# Side-chain replacements in a minibinder against threonylcarbamoyl-AMP synthase

The target was threonylcarbamoyl-AMP synthase from Bacteroidota.

Target sequence: MLLKIHPEDPPQRQINKIVEILNDGGIVIIPTDSVYAFAANPFNKSAVEKISRIKKIDFNKATFSFLGSNLSILSEYTKPIPNEIFRLMKSVLPGPYTFILPINNKIPKILENRRKTIGIRIPDNKIVHAIVDTIGHPIVSSSIKVNDQIGNEYISDPELIYEMYMDIVDAVIDGGPGGLIPSTIIDATGEIPVLVRKGAGPVNFLDLLDEGENI

Starting binder: SVKEFLKRIEKIYNQYFKNKDYKEISELVEKLIKIIKEGKIKELKEEYQKYIDDLKELAKTAKLSRKDRRRLLAIIQLLKRILAEDEGYSPDNY

Folding the sequences together gives this model.
């Protein structure tokens, strides 16, 4: 199903339908503040496994993200966040950043990898915030990356995404054109954050880190 | 990528630690760089992890300025990132 949702004022009845699909173990393709992503209820094992099969991810090396609307809900699933890391997160979130953080025992077992880490995101996207606020917990996500021979890696057009995935997923949200640059990824598992991938989020803090400065 | 992380490690190491009065730190970092450059992380994974653990202990116990301690912690985190990527933790799947 292709569901067009207003990106600035998502109607609650449409959000309720998406949450119902997620709670029934469905896979939904969602807009973010970077590229479009697969999303599932993290507590539904078969849904998480289906995303892994679609993306051909080894379960032991899973690099999924939790999407939330605020740090309070997300921090329930991570080890305590060091003050410098927390300040960095507050300074750039909501925004197109993925922070890799160590997990705690509340993480569903299907999402636990050998390194005991998860990606944490608060996208600047009102549809994502409405979904998370309605479902009452984070949702799990993984970016849609295509590997064609021409070098196109991401798809901006939700109608094209629907045509590609309509037989594989339960819904596609048309929230408008998606980004073509994925999120900036920061490894925040230690005292010092380090850049893993420069993406859509600016990384002005790197110069400070290289000089040994506080962020 | 492993190459990008190694380049950043070498930049910090060469500027602030190499040929300085940090002999134990320098020996450990150079051993780790050698393992990475020879492509032997999987073969020498236990040694690689041990040298990281030794560097973490030196970050706590060695006489370092606040800035040099933070630079060493950055090197340590980049070394841990290299291990994660060698184990197949791809950034493309987040």
């Amino acid at each position: 199903m292709l569901l067009k949702i207003h990106p600035e004022d998502p109607p609650q009845r449409q959000i309720n339908k998406i949450v119902e699909i997620l709670n029934d173990g469905g896979i939904v393709i969602i807009p973010t503040d970077s590229v479009y992503a697969f999303a599932a209820n993290p507590f539904n094992k078969s849904a998480v496994e289906k995303i892994s099969r679609i993306k051909k991810i080894d379960f032991n090396k899973a690099t999924f993200s939790f999407l939330g609307s605020n740090l309070s809900i997300l921090s329930e699933y991570t080890k305590p966040i060091p003050n410098e890391i927390f300040r960095l997160m507050k300074s750039v979130l909501p925004g197109p950043y993925t922070f890799i953080l160590p997990i705690n025992n509340k993480i569903p077992k299907i999402l636990e990898n050998r390194r005991k880490t998860i990606g944490i995101r608060i996208p600047d996207n009102k549809i994502v915030h409405a979904i998370v606020d309605t479902i009452g917990h984070p949702i799990v996500s993984s970016s849609i990356k295509v590997n064609d021979q021409i070098g196109n890696e991401y798809i901006s057009d939700p109608e094209l995404i629907y045509e590609m995935y309509m037989d594989i997923v339960d819904a596609v949200i048309d929230g408008g054109p998606g980004g073509l640059i994925p999120s900036t990824i920061i490894d925040a598992t230690g005292e010092i954050p380090v850049l893993v991938r420069k993406g859509a989020g600016p990384v002005n803090f790197l110069d400070l880190l290289d000089e040994g400065e506080n962020i | 990528s492993v190459k990008e992380f190694l380049k950043r490690i070498e930049k910090i190491y060469n500027q602030y630690f190499k040929n300085k009065d940090y002999k134990e730190i320098s020996e450990l970092v150079e051993k780790l760089i050698k393992i990475i450059k020879e492509g032997k992380i999987k073969e020498l994974k236990e040694e690689y992890q041990k040298y990281i653990d030794d560097l973490k202990e030196l970050a706590k116990t060695a006489k370092l300025s606040r800035k040099d301690r933070r630079r060493l912690l950055a090197i340590i985190q980049l070394l841990k990132r290299i291990l994660a990527e060698d184990e197949g933790y791809s950034p493309d799947n987040y």

All structures and outcomes described here came from computational prediction, and none was measured in an experiment.

## K67R+N93D

Binder K67, in helix 4, touched target G212 and formed a salt bridge with E213, while N93, in the C-terminal loop, contacted target I57 and S142. The variant was computed to be neutral, and the starting design remained the incumbent. R67 kept the salt bridge, and D93 retained its contacts while adding target K55 and S143, apparently with little net effect.

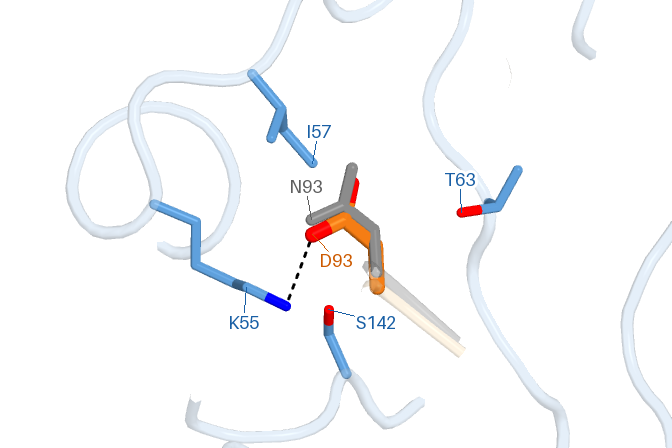
N93D beside target K55, I57, T63 and S142, with the old side chain gray, the new one orange and target residues blue. In every panel, a dashed line is a polar contact in that particular model; the text follows the consensus of the predictions, so the two can differ.

## R8Q+Q15K

In helix 1, binder R8 paired with target D210, whereas Q15 had no stable partner. Replacing both was computed to be unfavorable. Q8 hydrogen-bonded to the backbone of target L195, and K15 only grazed E211. The lost charge pair may have contributed, as may binder R70's lost bonds to the target backbone.

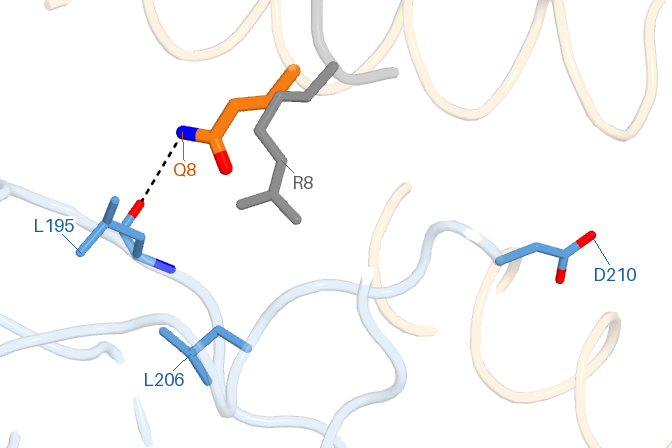
R8Q beside target L195, L206 and D210.

## A74W+L83W+A84E

Within helix 4, binder A74 lightly touched target I192 and V194, L83 had no regular contact, and A84 rested against target R115. This combination was computed to be unfavorable. W74 packed against target I192, V194 and L209, and E84 paired with R115. Binder K67 and R70 lost contacts, however, perhaps because the added bulk disturbed the helix's fit.

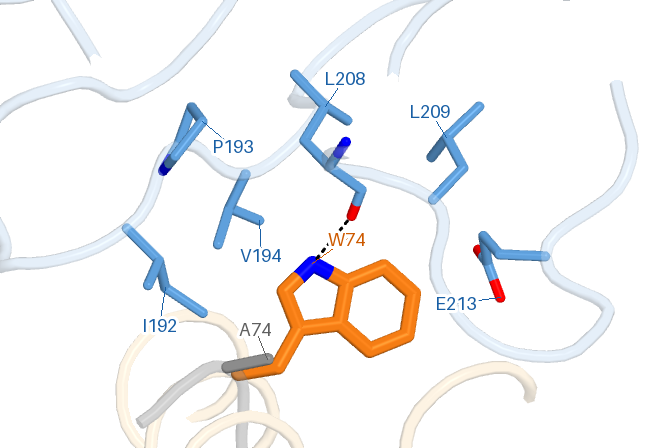
A74W among target I192, V194, L208 and L209.

## D92Q+Y94M

Binder D92 formed salt bridges with target K145 and R197, and the terminal Y94 nestled among target T63, T98, I100, G119 and I185. The computed effect was unfavorable. Q92 lost both bridges, while M94 kept most of the packing but lost target G119 and the backbone bond to T63. Removing either the charge or the ring could have been responsible.

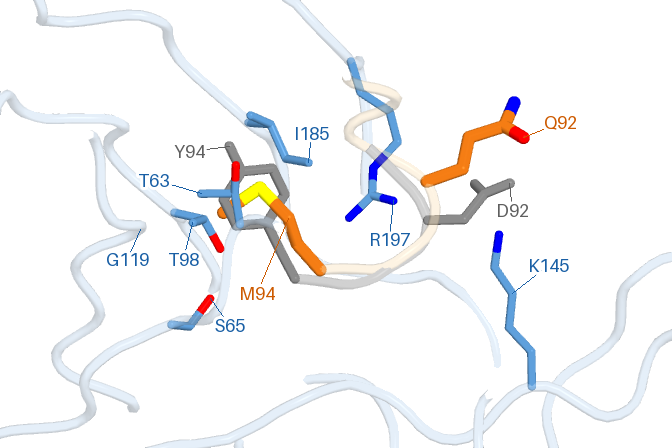
Y94M and D92Q near target T63, T98, G119, K145, I185 and R197.

## G88D+S90M

In the binder's loop, G88 brushed target K61, and the backbone of S90 hydrogen-bonded to target T63. These replacements were computed to be unfavorable. D88 gained no salt bridge, M90 lost the hydrogen bond, and binder E87 lost its backbone bond to target K61. Removing a flexible glycine may have altered the loop's path.

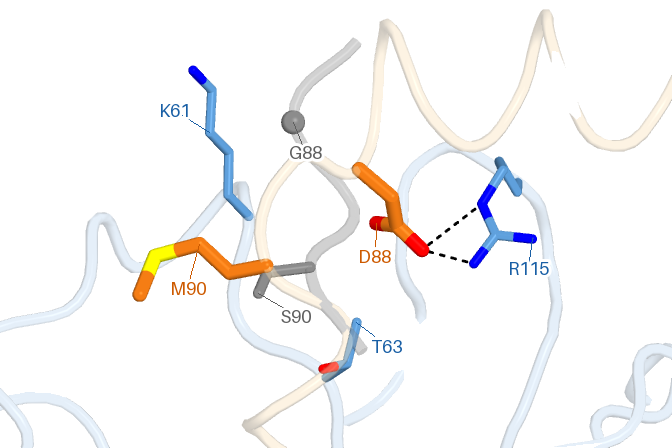
G88D and S90M near target K61, T63 and R115.

## Q15K+R81L

Binder Q15 lacked a lasting contact, while R81, in helix 4, lay against target V196 and formed a salt bridge with D187. The pair was computed to be favorable and became the incumbent. K15 now paired with target E211, and L81 preserved the packing on D187 and V196 without a charge. The new salt bridge or leucine's nonpolar fit could have helped, but neither replacement was tested alone.

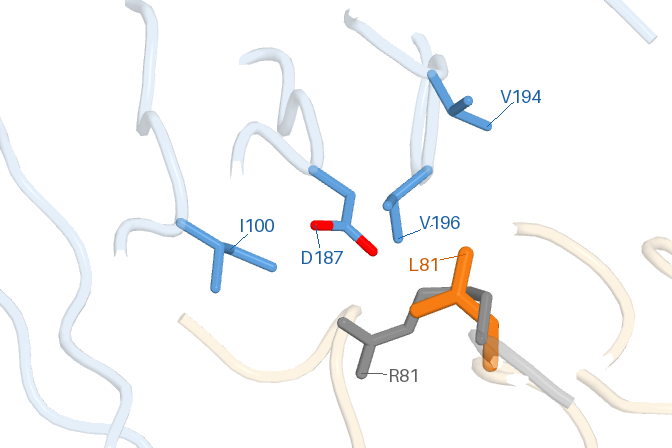
R81L beside target I100, D187, V194 and V196.

## R69H+L73K+E87W

Along helix 4, binder R69 paired with target E191, L73 touched E191 and I192, and E87 paired with target R115. The computed result was neutral, leaving the incumbent in place. H69 lost contact, but K73 took over the bridge to target E191, plausibly compensating. W87 settled against target R114.

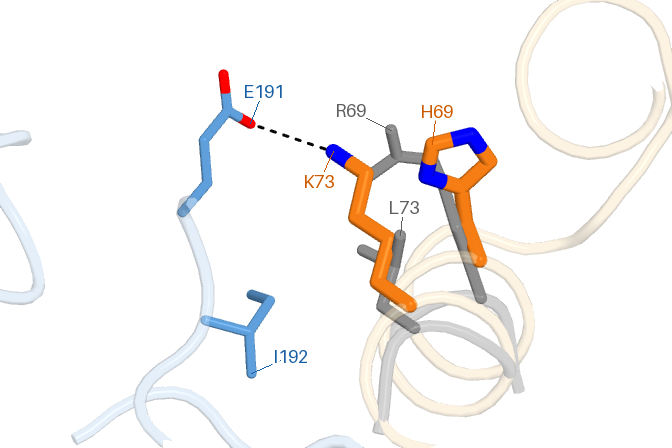
L73K and R69H beside target E191 and I192.

## R70I+R71I

Binder R70, in helix 4, formed a salt bridge with target E84 and leaned on I192, while R71 only skimmed target L209. The variant was computed to be strongly unfavorable. I71 packed against target L209, but I70 made only marginal contacts. A short, uncharged side chain probably could not replace arginine's reach to the glutamate.

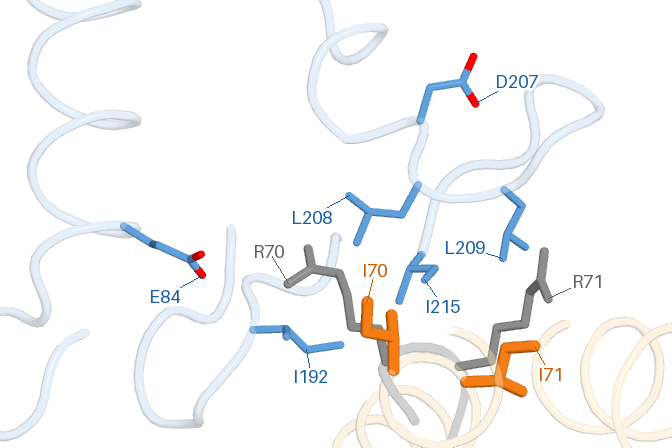
R70I and R71I near target E84, I192, L209 and I215.

## F5V+R8I

In helix 1, binder F5 rested on target V196, and R8 engaged target D210 and the L195 backbone. The computed effect was strongly unfavorable. V5 lost contact, and I8 exchanged its polar bonds for packing on target V196 and I215. That packing apparently did not make up for the missing ring and polar interactions.

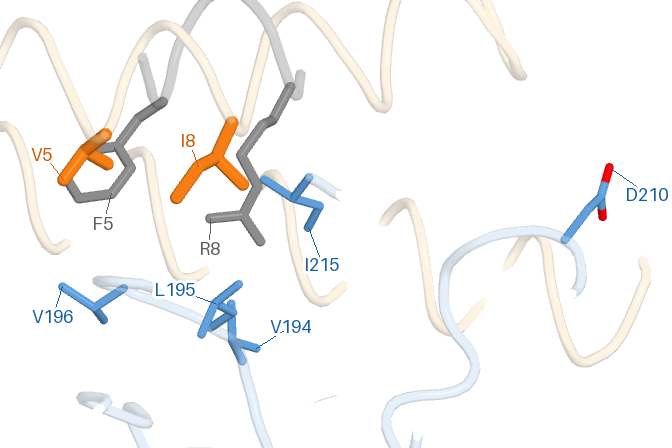
R8I and F5V near target L195, V196, D210 and I215.

## K11E+R70P+L83Q

Binder K11, in helix 1, touched target E211, R70 engaged target E84 and I192, and L83 had no consistent partner. Together the replacements were computed to be unfavorable. E11 and P70 scarcely reached the target, and Q83 remained unengaged. The lost salt bridge was a likely cause, and proline may also have strained helix 4.

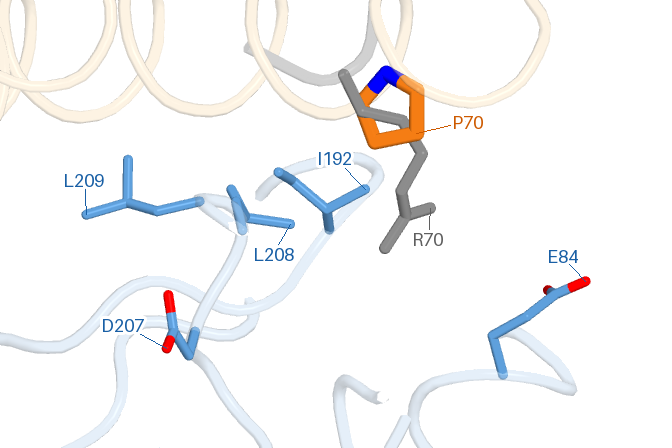
R70P near target E84, I192 and L208.

## R8Q+Q77K+N93D

Binder R8 engaged target L195 and D210, while Q77, in helix 4, hydrogen-bonded to target D187 and T189. Binder N93 now made only glancing contacts. This variant was computed to be favorable and was carried forward as the incumbent.

K77 formed a salt bridge with target D187 and bonded to the backbones of D187, T189 and I192, an oxygen-rich setting suited to lysine. D93 paired with target K145. The pose shifted, bringing binder Q8, K11 and I12 against target F205 while binder L81 lost its packing. The gain may have depended on the combination, since R8Q and N93D had each appeared in variants that brought no improvement.

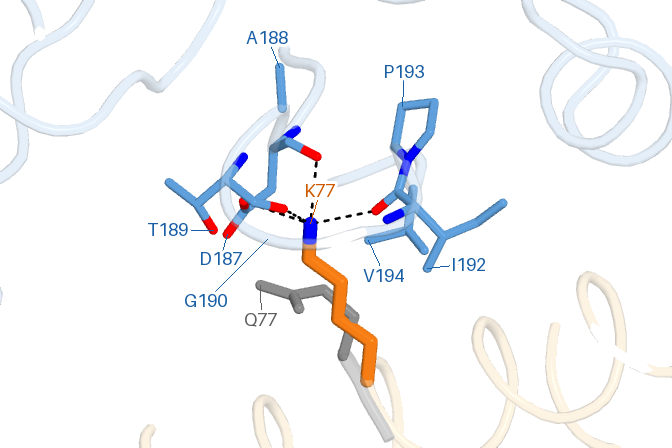
Q77K among target D187, T189, I192 and V194.

## F5L+R66W+R70M

Binder F5 touched target V196, while R66 and R70, in helix 4, paired with target E211 and E84, respectively. Replacing all three was computed to be strongly unfavorable. The binder could not be placed reliably, so no new contacts could be assigned. Removing both positive charges was one plausible cause.

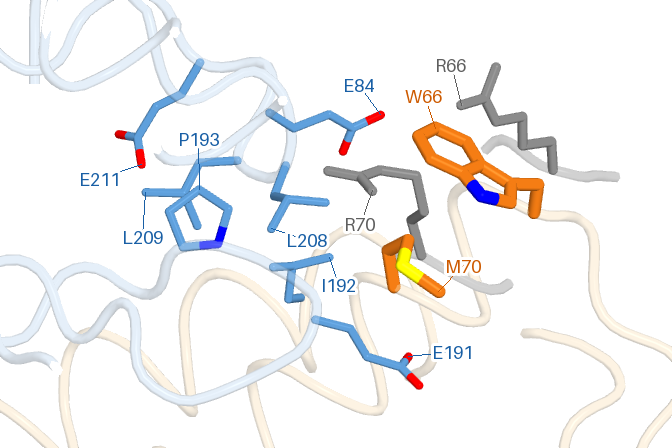
R70M and R66W near target E84, I192, L209 and E211.

## R69K+L78V

In helix 4, binder R69 paired with target E191, and L78 lay against target V194. The variant was computed to be strongly unfavorable. K69 lost the bridge, whereas V78 still touched V194. Unlike in the R69H variant, no substitute bridge appeared, which may have mattered, although the contacts did not fully explain so large an effect.

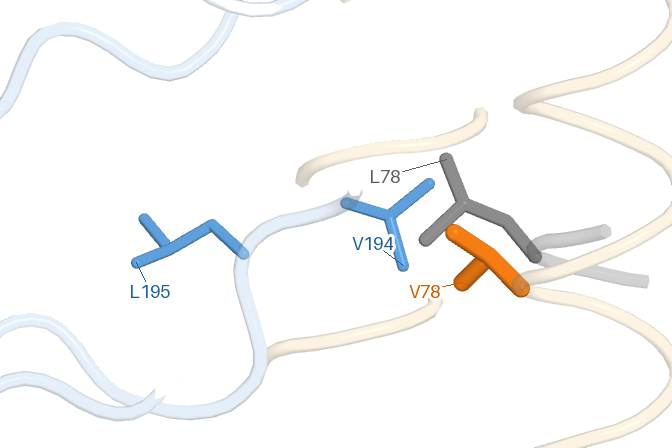
L78V beside target V194 and L195.

## K77Q+P91F

Binder K77 engaged target D187 and the neighboring backbone, and loop residue P91 touched target V196. The change was computed to be neutral and was not retained. Q77 hydrogen-bonded to target D187 and T189, and F91 reached target R115 as well as V196. These contacts may have offset the lost salt bridge and helix 1's departure from target F205.

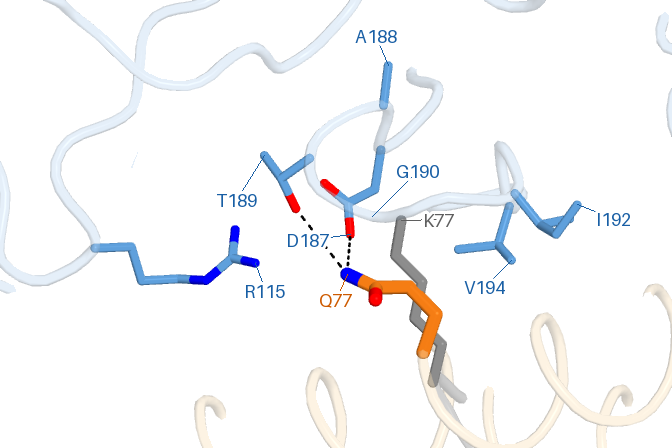
K77Q among target D187, T189, I192 and V194.

## R70F+L78R

Binder R70 contacted target E84, I192, L209 and E211, while L78 sat on target V194. The computed outcome was strongly unfavorable, and no dependable binding arrangement emerged. Phenylalanine could not supply the salt bridge, and arginine probably suited the nonpolar valine poorly, but their effects were not separated.

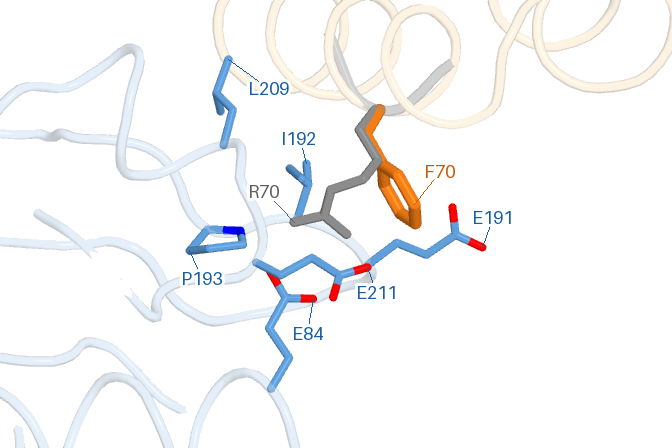
R70F overlaid on the incumbent's pose, near target E84, I192, L209 and E211.

## K77P+S90D+P91F

Binder K77 bonded to target D187, T189 and I192, while in the loop S90 grazed target T63 and P91 touched V196. The combination was computed to be neutral, so the incumbent stood. In a shifted pose, P77 retained only target V194, D90 engaged target T63 and K145, and F91 packed against target I100 and V196. Gains in the loop may have balanced the losses at position 77.

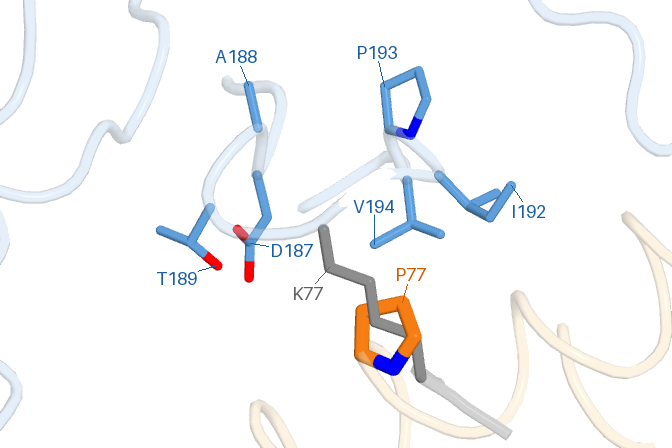
K77P among target D187, T189, I192 and V194.

## F5M+S90N+D92Y

Binder F5 rested on target V196, S90 brushed target T63, and the backbone of D92 bonded to target R197. These replacements were computed to be strongly unfavorable. M5 and N90 held no lasting contacts, and Y92 traded the hydrogen bond for packing on target V196. As with F5V, losing the aromatic contact may have contributed, though the loop changes could also have mattered.

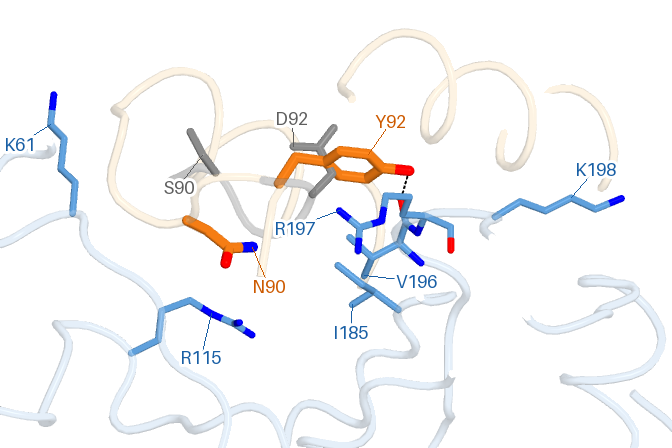
D92Y and S90N near target K61, R115, V196 and R197.

## Q8R+P91F

Binder Q8 touched target F205 and bonded to the L195 backbone, while P91 lay against target V196. The computed effect was neutral, and the incumbent was kept. R8 preserved the backbone bond and regained the bridge to target D210, and F91 added target I100. The pose shifted and helix 1 lost target F205, possibly canceling those gains.

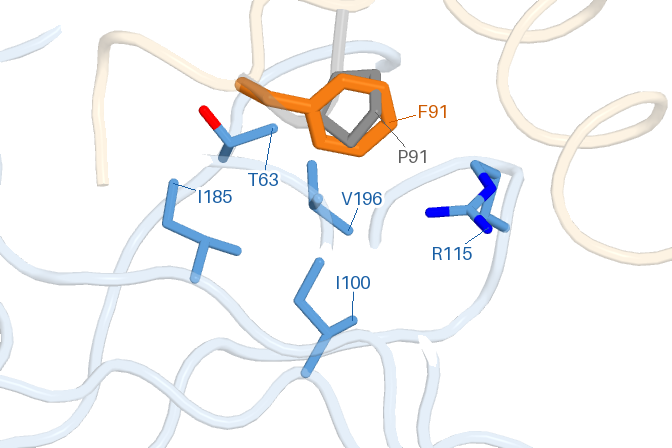
P91F near target I100, R115, I185 and V196.

## R8Q+Q15K+Q77K+R81L+N93D and the target's preferences

The best design carried these five replacements and was computed to be far more favorable than the start, with a confidently predicted interface.

Final binder: SVKEFLKQIEKIYNKYFKNKDYKEISELVEKLIKIIKEGKIKELKEEYQKYIDDLKELAKTAKLSRKDRRRLLAIIKLLKLILAEDEGYSPDDY

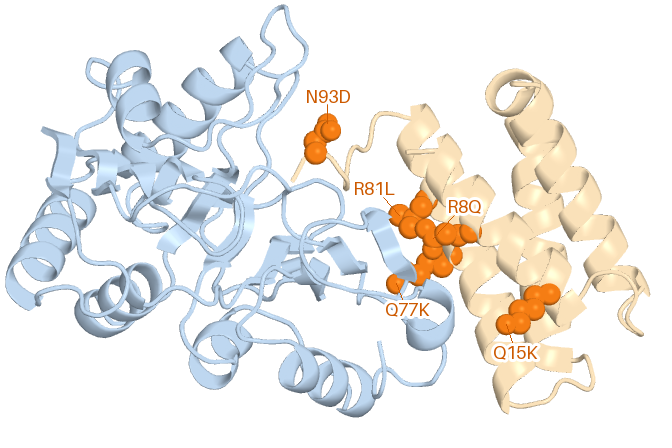
The whole final complex, with the target pale blue, the binder pale orange and side chains that differ from the start as orange spheres.

Because every variant combined replacements, preferences at single positions remained inferences. In binder helix 4, the predictions favored long, positive side chains facing target acids: R70 toward E84 and R69 toward E191, although a variant with lysine at binder position 73 supplied the latter bridge instead. They also favored keeping binder L78 against target V194. Binder K77 complemented target D187 and the nearby backbone, but glutamine and proline were tolerated there alongside loop replacements.

In helix 1, the predictions favored aromatic F5 against target V196. Binder position 8 accepted glutamine or arginine, each able to bond to the target L195 backbone, and the best design packed nonpolar I12 against target F205 and L209. In the binder's tail, the predictions favored retaining D92, presenting an acidic side chain to target K145, and seating aromatic Y94 among target T63, T98, G119 and I185.

The predictions argued most consistently against replacing binder R70, F5, L78 or D92, since every variant that did so was computed to be unfavorable. Added bulk and extra contacts did not by themselves improve predicted binding.